# Shaping a minibinder for the ATP synthase epsilon chain

The epsilon chain is a small subunit of ATP synthase, the rotary enzyme that makes ATP. The site considered here is a face of beta strands and adjoining loops, where hydrophobic side chains lie among several acidic ones.

Target sequence: MADTLKLEIVTPESKIYSEDVEMVTLPGSEGEAGIYPNHVPLMTQVQAGEIVVSRDGNEEIVAIGEGFAEVTGEHVAILTDNAANSGDIDEAAAEQAKAKAEQRLQEGGDISEDEARALNQAVLYSQAQIKAKRRKRG

The binder is a 68-residue protein of three helices, with the second and third facing the target.

Starting binder sequence: MTKEELLEYTEELLRRVKEFIKDPKQREVAEAALEELERLLKGMSEPSALRFAERMLRRIEREAEENQ

In silico complex, binder last:
Amino acid sequence: MADTLKLEIVTPESKIYSEDVEMVTLPGSEGEAGIYPNHVPLMTQVQAGEIVVSRDGNEEIVAIGEGFAEVTGEHVAILTDNAANSGDIDEAAAEQAKAKAEQRLQEGGDISEDEARALNQAVLYSQAQIKAKRRKRG
Amino acid sequence: MTKEELLEYTEELLRRVKEFIKDPKQREVAEAALEELERLLKGMSEPSALRFAERMLRRIEREAEENQ
């Protein structure tokens, strides 16, 4: 029986996380999903939000955009548009990105269904960044 | 694009990344993303998932080209 699982978080630009962890909480489309070693196989969409990682008795927070996760008994791989370790987040930039996306949504007009979805995801990702930065205790 | 077209495109891009990306770290990242996307694609059937996969492929391709 495995005591850890391998967590990998990958964006087109970088492999933001690659470690053996004790458990990970994913921001699933229907709510948070706690993944422990030996979890049944699962492939699921993830929403923009926070990945909470338990490793060596500590919590680590990674803000992610929308994506997909592949879960097996010993491995979780997440492919996402955007990701940032909480220590790398510029909170002021995240606040500005959130405000810009919200303003675009308020203006409405000829925003397509795809554009509206992307803007909502940008708001959620910016919120995740802000929460992750504030949640980290230096 | 259809699922089958996306799989073929993913495999072609993986081949190109292996041949043409000079920086080993950037090559490894692109390969990891493409390999994971290929595994996910094999299990996908919903149109929204396939649109996400296509967007990711185009992002990976753009990043690979900018780092050559």

All structures and changes in binding described here come from computation, not experiment. Each mutant is built on and compared with the current lead, meaning the best design so far.

## Helix 2 and the target's first loop

The first mutant, A33T in binder helix 2, is computed to be unfavorable. The alanine only grazes target V10, T11 and L79, and threonine keeps just the first two of those light contacts. Binder L40 also loses target F68, and binder F52 loses target E66. A branched side chain may disturb how the helix sits on the target.

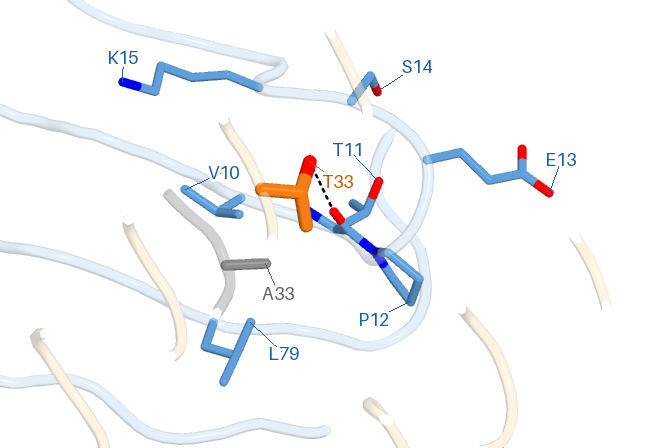
Binder A33T near target V10, T11 and L79, with the old side chain in gray, the new one in orange and target residues in blue. Dashes in these pictures mark polar contacts in a single prediction; the text goes by what most predictions agree on, which may be fewer bonds.

Pairing A49Q with R59T, both in helix 3, sharply decreases predicted affinity. In the current lead, A49 rests on target F68, while R59 lies against target P12, forms a salt bridge with E13 and hydrogen-bonds to the backbone of D81. The mutant cannot be placed reliably on the target, so its contacts are unknown, and this pair alone cannot separate the two swaps.

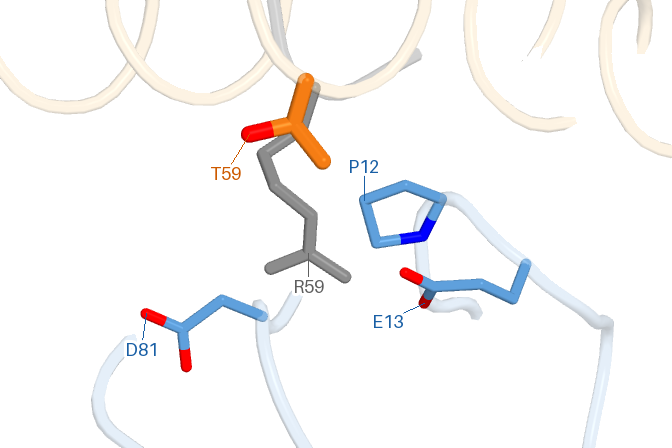
The binder's R59T swap beside target P12, E13 and D81.

R59N on its own is also predicted to be severely damaging, again leaving no dependable model of the complex. Asparagine is shorter than arginine and uncharged, so it probably cannot serve target P12, E13 and D81 at once. Threonine has the same limits, which could account for the previous result.

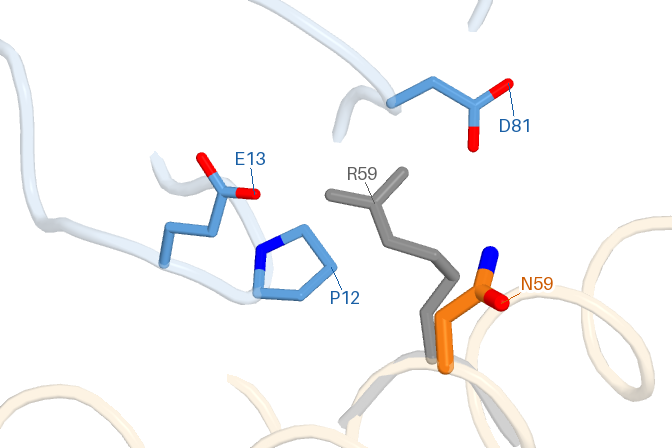
Binder R59N overlaid on the current lead's pose, with target P12, E13 and D81.

Back in helix 2, E28Y is expected to hurt. The glutamate has no consistent partner on the target at this stage, and tyrosine merely brushes target K15. Removing a negative charge near that lysine may cost something, but the contacts offer no clear explanation.

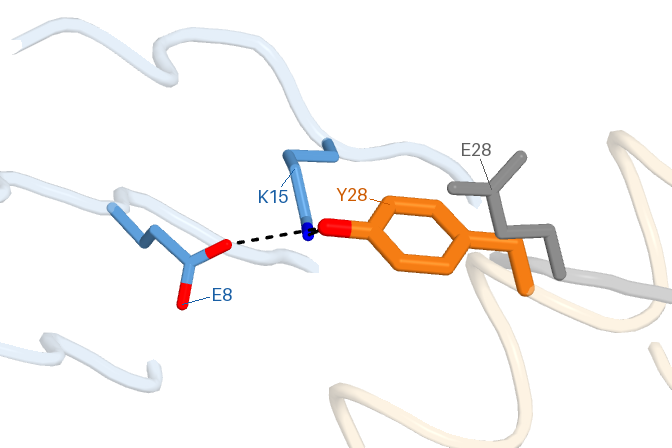
Binder E28Y with target E8 and K15.

Predicted affinity decreases when V29M and G43N, at opposite ends of helix 2, are made together. V29 touches target E13 and S14, whereas methionine keeps only S14. Binder G43 skims target M43, and asparagine instead hydrogen-bonds to target E70. Binder F52 gains target L79 and T80, but binder L40 loses F68 and binder M56 loses T80. A new hydrogen bond does not guarantee a net gain.

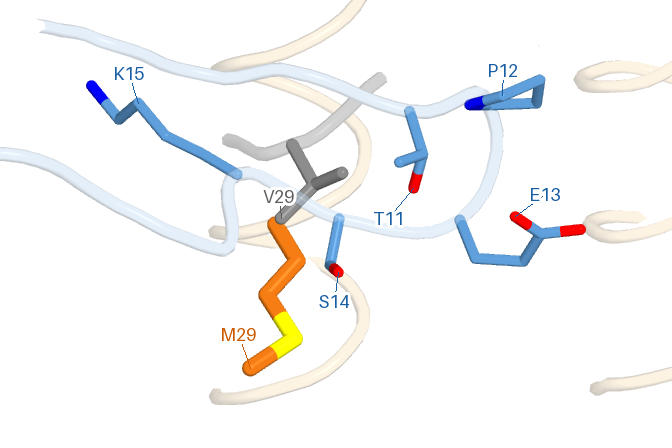
The binder's V29M swap against the target stretch from T11 to K15.

The single swap V29L is computed to be unfavorable too. Like methionine, leucine holds on to target S14 and gives up E13. The shared pattern suggests that side chains longer than valine fit poorly against this turn of the target. The starting design remains the current lead.

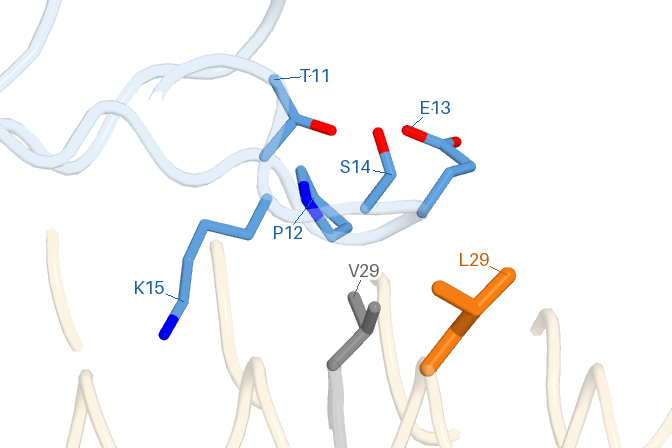
Binder V29L beside target E13, S14 and their neighbors.

## Around the turn into helix 3

G43Q, at the end of helix 2, increases predicted affinity. Where glycine hardly reaches target M43, glutamine settles against it. Binder F52 picks up target L79 and binder R59 adds a salt bridge to target D81, although binder L40 loses L79 and F52 loses E66. Glutamine is one carbon longer than asparagine, which may let it lie along the methionine. This mutant becomes the current lead.

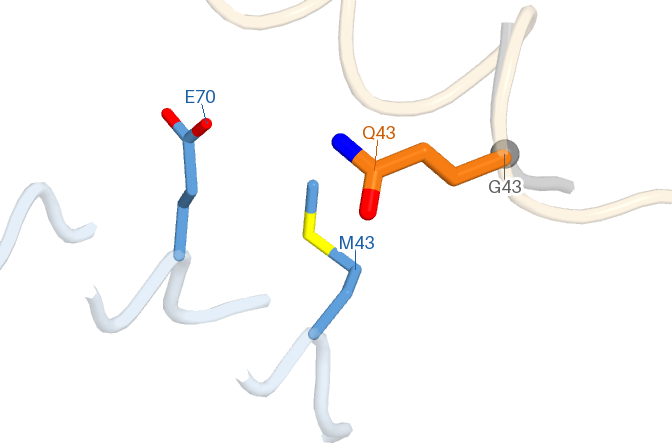
Binder G43Q with target M43 and E70.

L50R, in helix 3, is expected to hurt binding. Neither side chain makes a lasting contact with the target, yet the binder shifts: its V29 leaves target E13, and its M56 leaves target L79 and D81. The leucine may support the binder's own helix packing in a way a charged residue cannot.

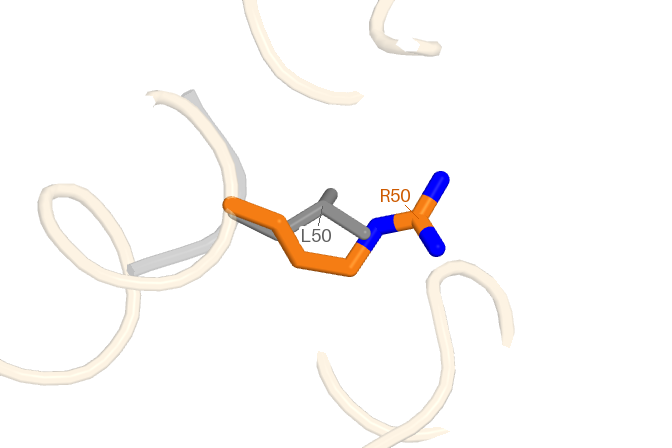
Binder L50R, with the old binder overlaid on the new pose and no target residue close enough to draw.

Combining R55H and I60T brings a large drop in predicted affinity. In the current lead, R55 forms salt bridges with target E66 and D81, and I60 covers target P12. No trustworthy bound arrangement emerges for the mutant. Histidine is shorter than arginine and mostly neutral, and threonine is smaller and more polar than isoleucine, so either swap could be responsible.

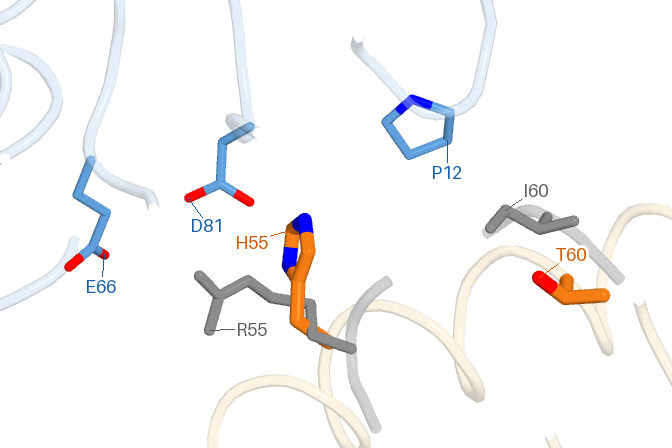
Binder R55H and I60T overlaid on the current lead's pose, with target P12, E66 and D81.

P47H, near the start of helix 3, is computed to be strongly unfavorable. Neither residue engages the target steadily, and the one lost contact, between binder M56 and target L79, hardly explains so large an effect. Proline often suits the first turn of a helix, so its role may be structural.

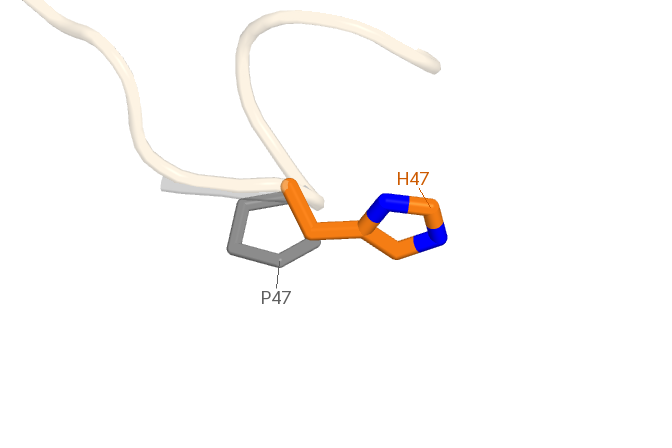
Binder P47H, with no target residue near enough to show.

## The strand face and its surroundings

E36D, in the middle of helix 2, is predicted to be advantageous. The glutamate touches target A77 but holds its negative charge close to target E70. The shorter aspartate avoids that close approach and rests on target L79, while binder R39 now packs against its salt-bridge partner, E70. Reduced repulsion is a likely reason, and D36 joins Q43 in the current lead.

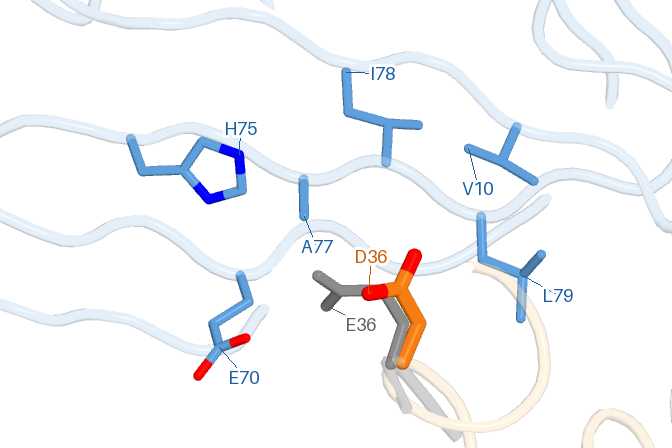
The binder's E36D swap among target E70, A77 and L79.

With V29A and D36F together, predicted affinity increases greatly. Alanine keeps valine's contacts with target E13 and S14. Where aspartate meets only target L79, phenylalanine spreads across M43, F68, A69, E70, A77, I78 and L79. Binder A33 also closes in on L79. An uncharged ring covering this largely hydrophobic patch is a plausible explanation, though neither swap is tested alone. Both are carried forward.

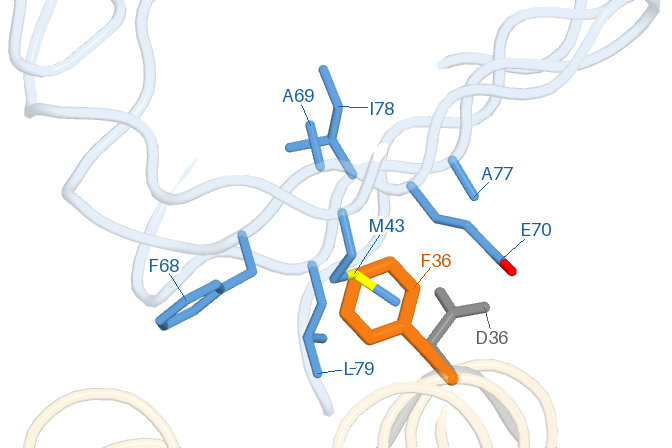
Binder D36F with target M43, F68 to E70, and A77 to L79.

The pair A33F and A49V is expected to hurt. Binder position 33 extends its reach from target L79 to V10, T11 and P12 as well, and position 49 stays on target F68. However, binder F36 loses F68, and binder Q43 loses target M43. Binder F52 regains target E66, and binder R51 replaces R55 as the positive charge near target R117. The added bulk may disturb neighboring contacts, but the blame cannot be assigned to one swap.

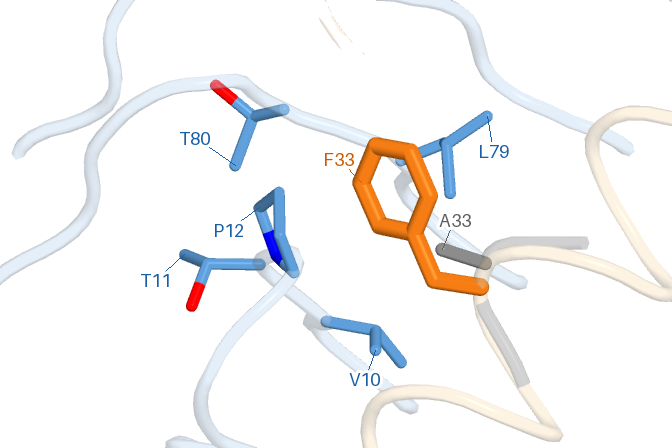
Binder A33F near target V10, T11, P12 and L79.

## Helix 1 and the edges of the site

K3Q leaves predicted affinity essentially unchanged. This position lies in binder helix 1, where neither lysine nor glutamine has a steady contact with the target, so a neutral result makes sense. The current lead keeps K3.

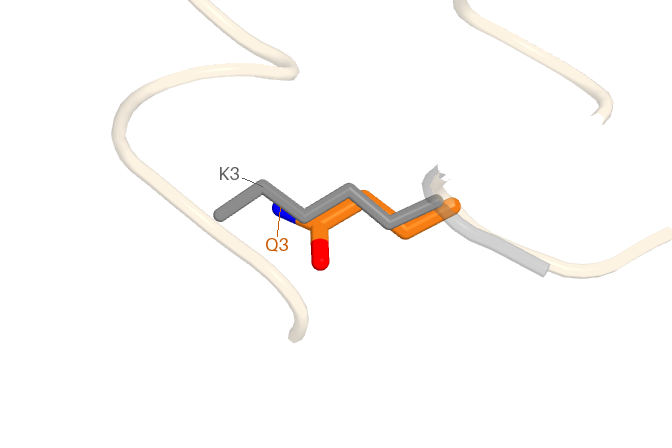
Binder K3Q, with no target residue within drawing range.

In helix 3, M56H with E63I is predicted to be tolerated, without a clear gain. Histidine retains methionine's contacts with target P12, L79 and D81 and adds a hydrogen bond to D81. Isoleucine removes a negative charge beside target E13, still touches that residue and also reaches P12. Meanwhile, binder R59 loses its salt bridge to D81. The gains and the loss may cancel, and neither swap is kept.

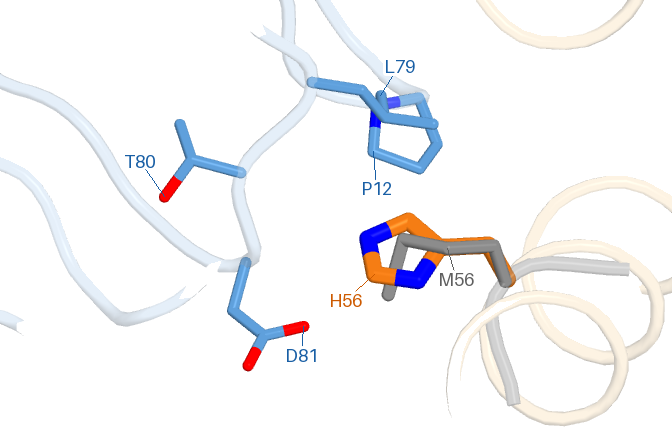
Binder M56H beside target P12, L79, T80 and D81.

M44K, in the loop between helices 2 and 3, is computed to be about neutral. Methionine lies against target M43 and F68. Lysine gives up F68, but stays on M43 and hydrogen-bonds to its backbone. This looks like an even trade, and the current lead stands.

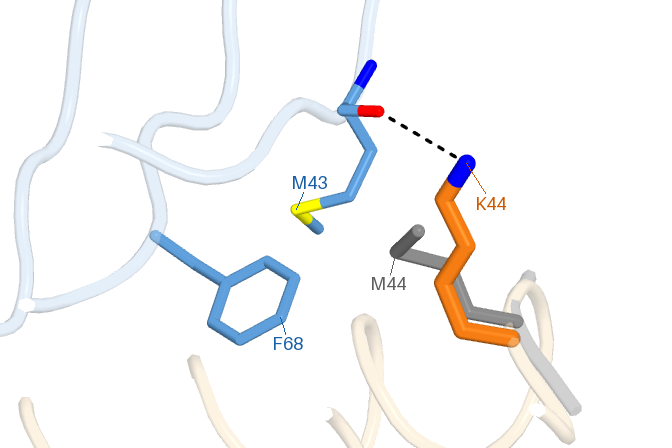
The binder's M44K swap next to target M43 and F68.

## What this target wants from a binder

The best design overall carries V29A, E36F (by way of aspartate) and G43Q, and its predicted binding is far better than that of the start.

Final binder sequence: MTKEELLEYTEELLRRVKEFIKDPKQREAAEAALEFLERLLKQMSEPSALRFAERMLRRIEREAEENQ

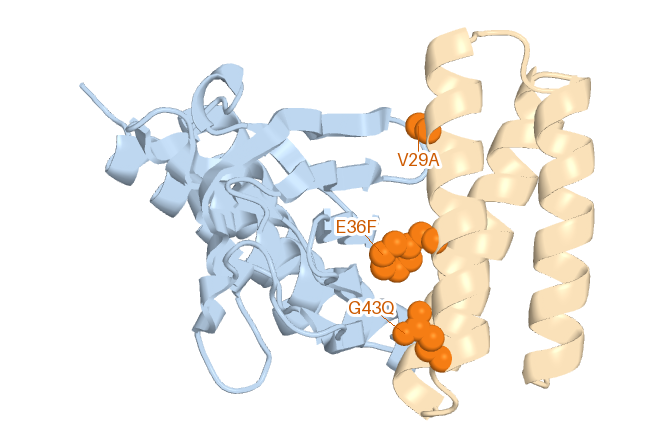
The whole final complex, with the target in pale blue, the binder in pale orange and side chains that differ from the start as orange spheres.

The predictions favor a hydrophobic center over target M43, F68 and L79. In the best design, the binder's aromatic F36 spans that patch, joined by L37, L40, F52 and M56, while Q43 lies along target M43. Alanines sit at binder positions 29, 33 and 49, and every mutant that enlarges one of these side chains is computed to be unfavorable, although position 49 is only changed in pairs.

Around that center, the predictions favor long, positive side chains facing the target's acids. Binder R59 has the clearest support, pairing with target E13 and D81 while sharing P12 with binder M56 and I60. Binder R55 pairs with target E66 and D81, and binder R39 with target E70. The charges are reversed at binder E28, which forms a salt bridge with target K15 in the final model. Binder positions 3 and 44 allow some variation, as do 56 and 63 when changed together.

The modelled results argue against shortening R59, against replacing R55 and I60 together with smaller residues, and against placing a negative charge close to target E70. They also favor keeping binder P47 and L50, which appear to matter even without a steady contact with the target.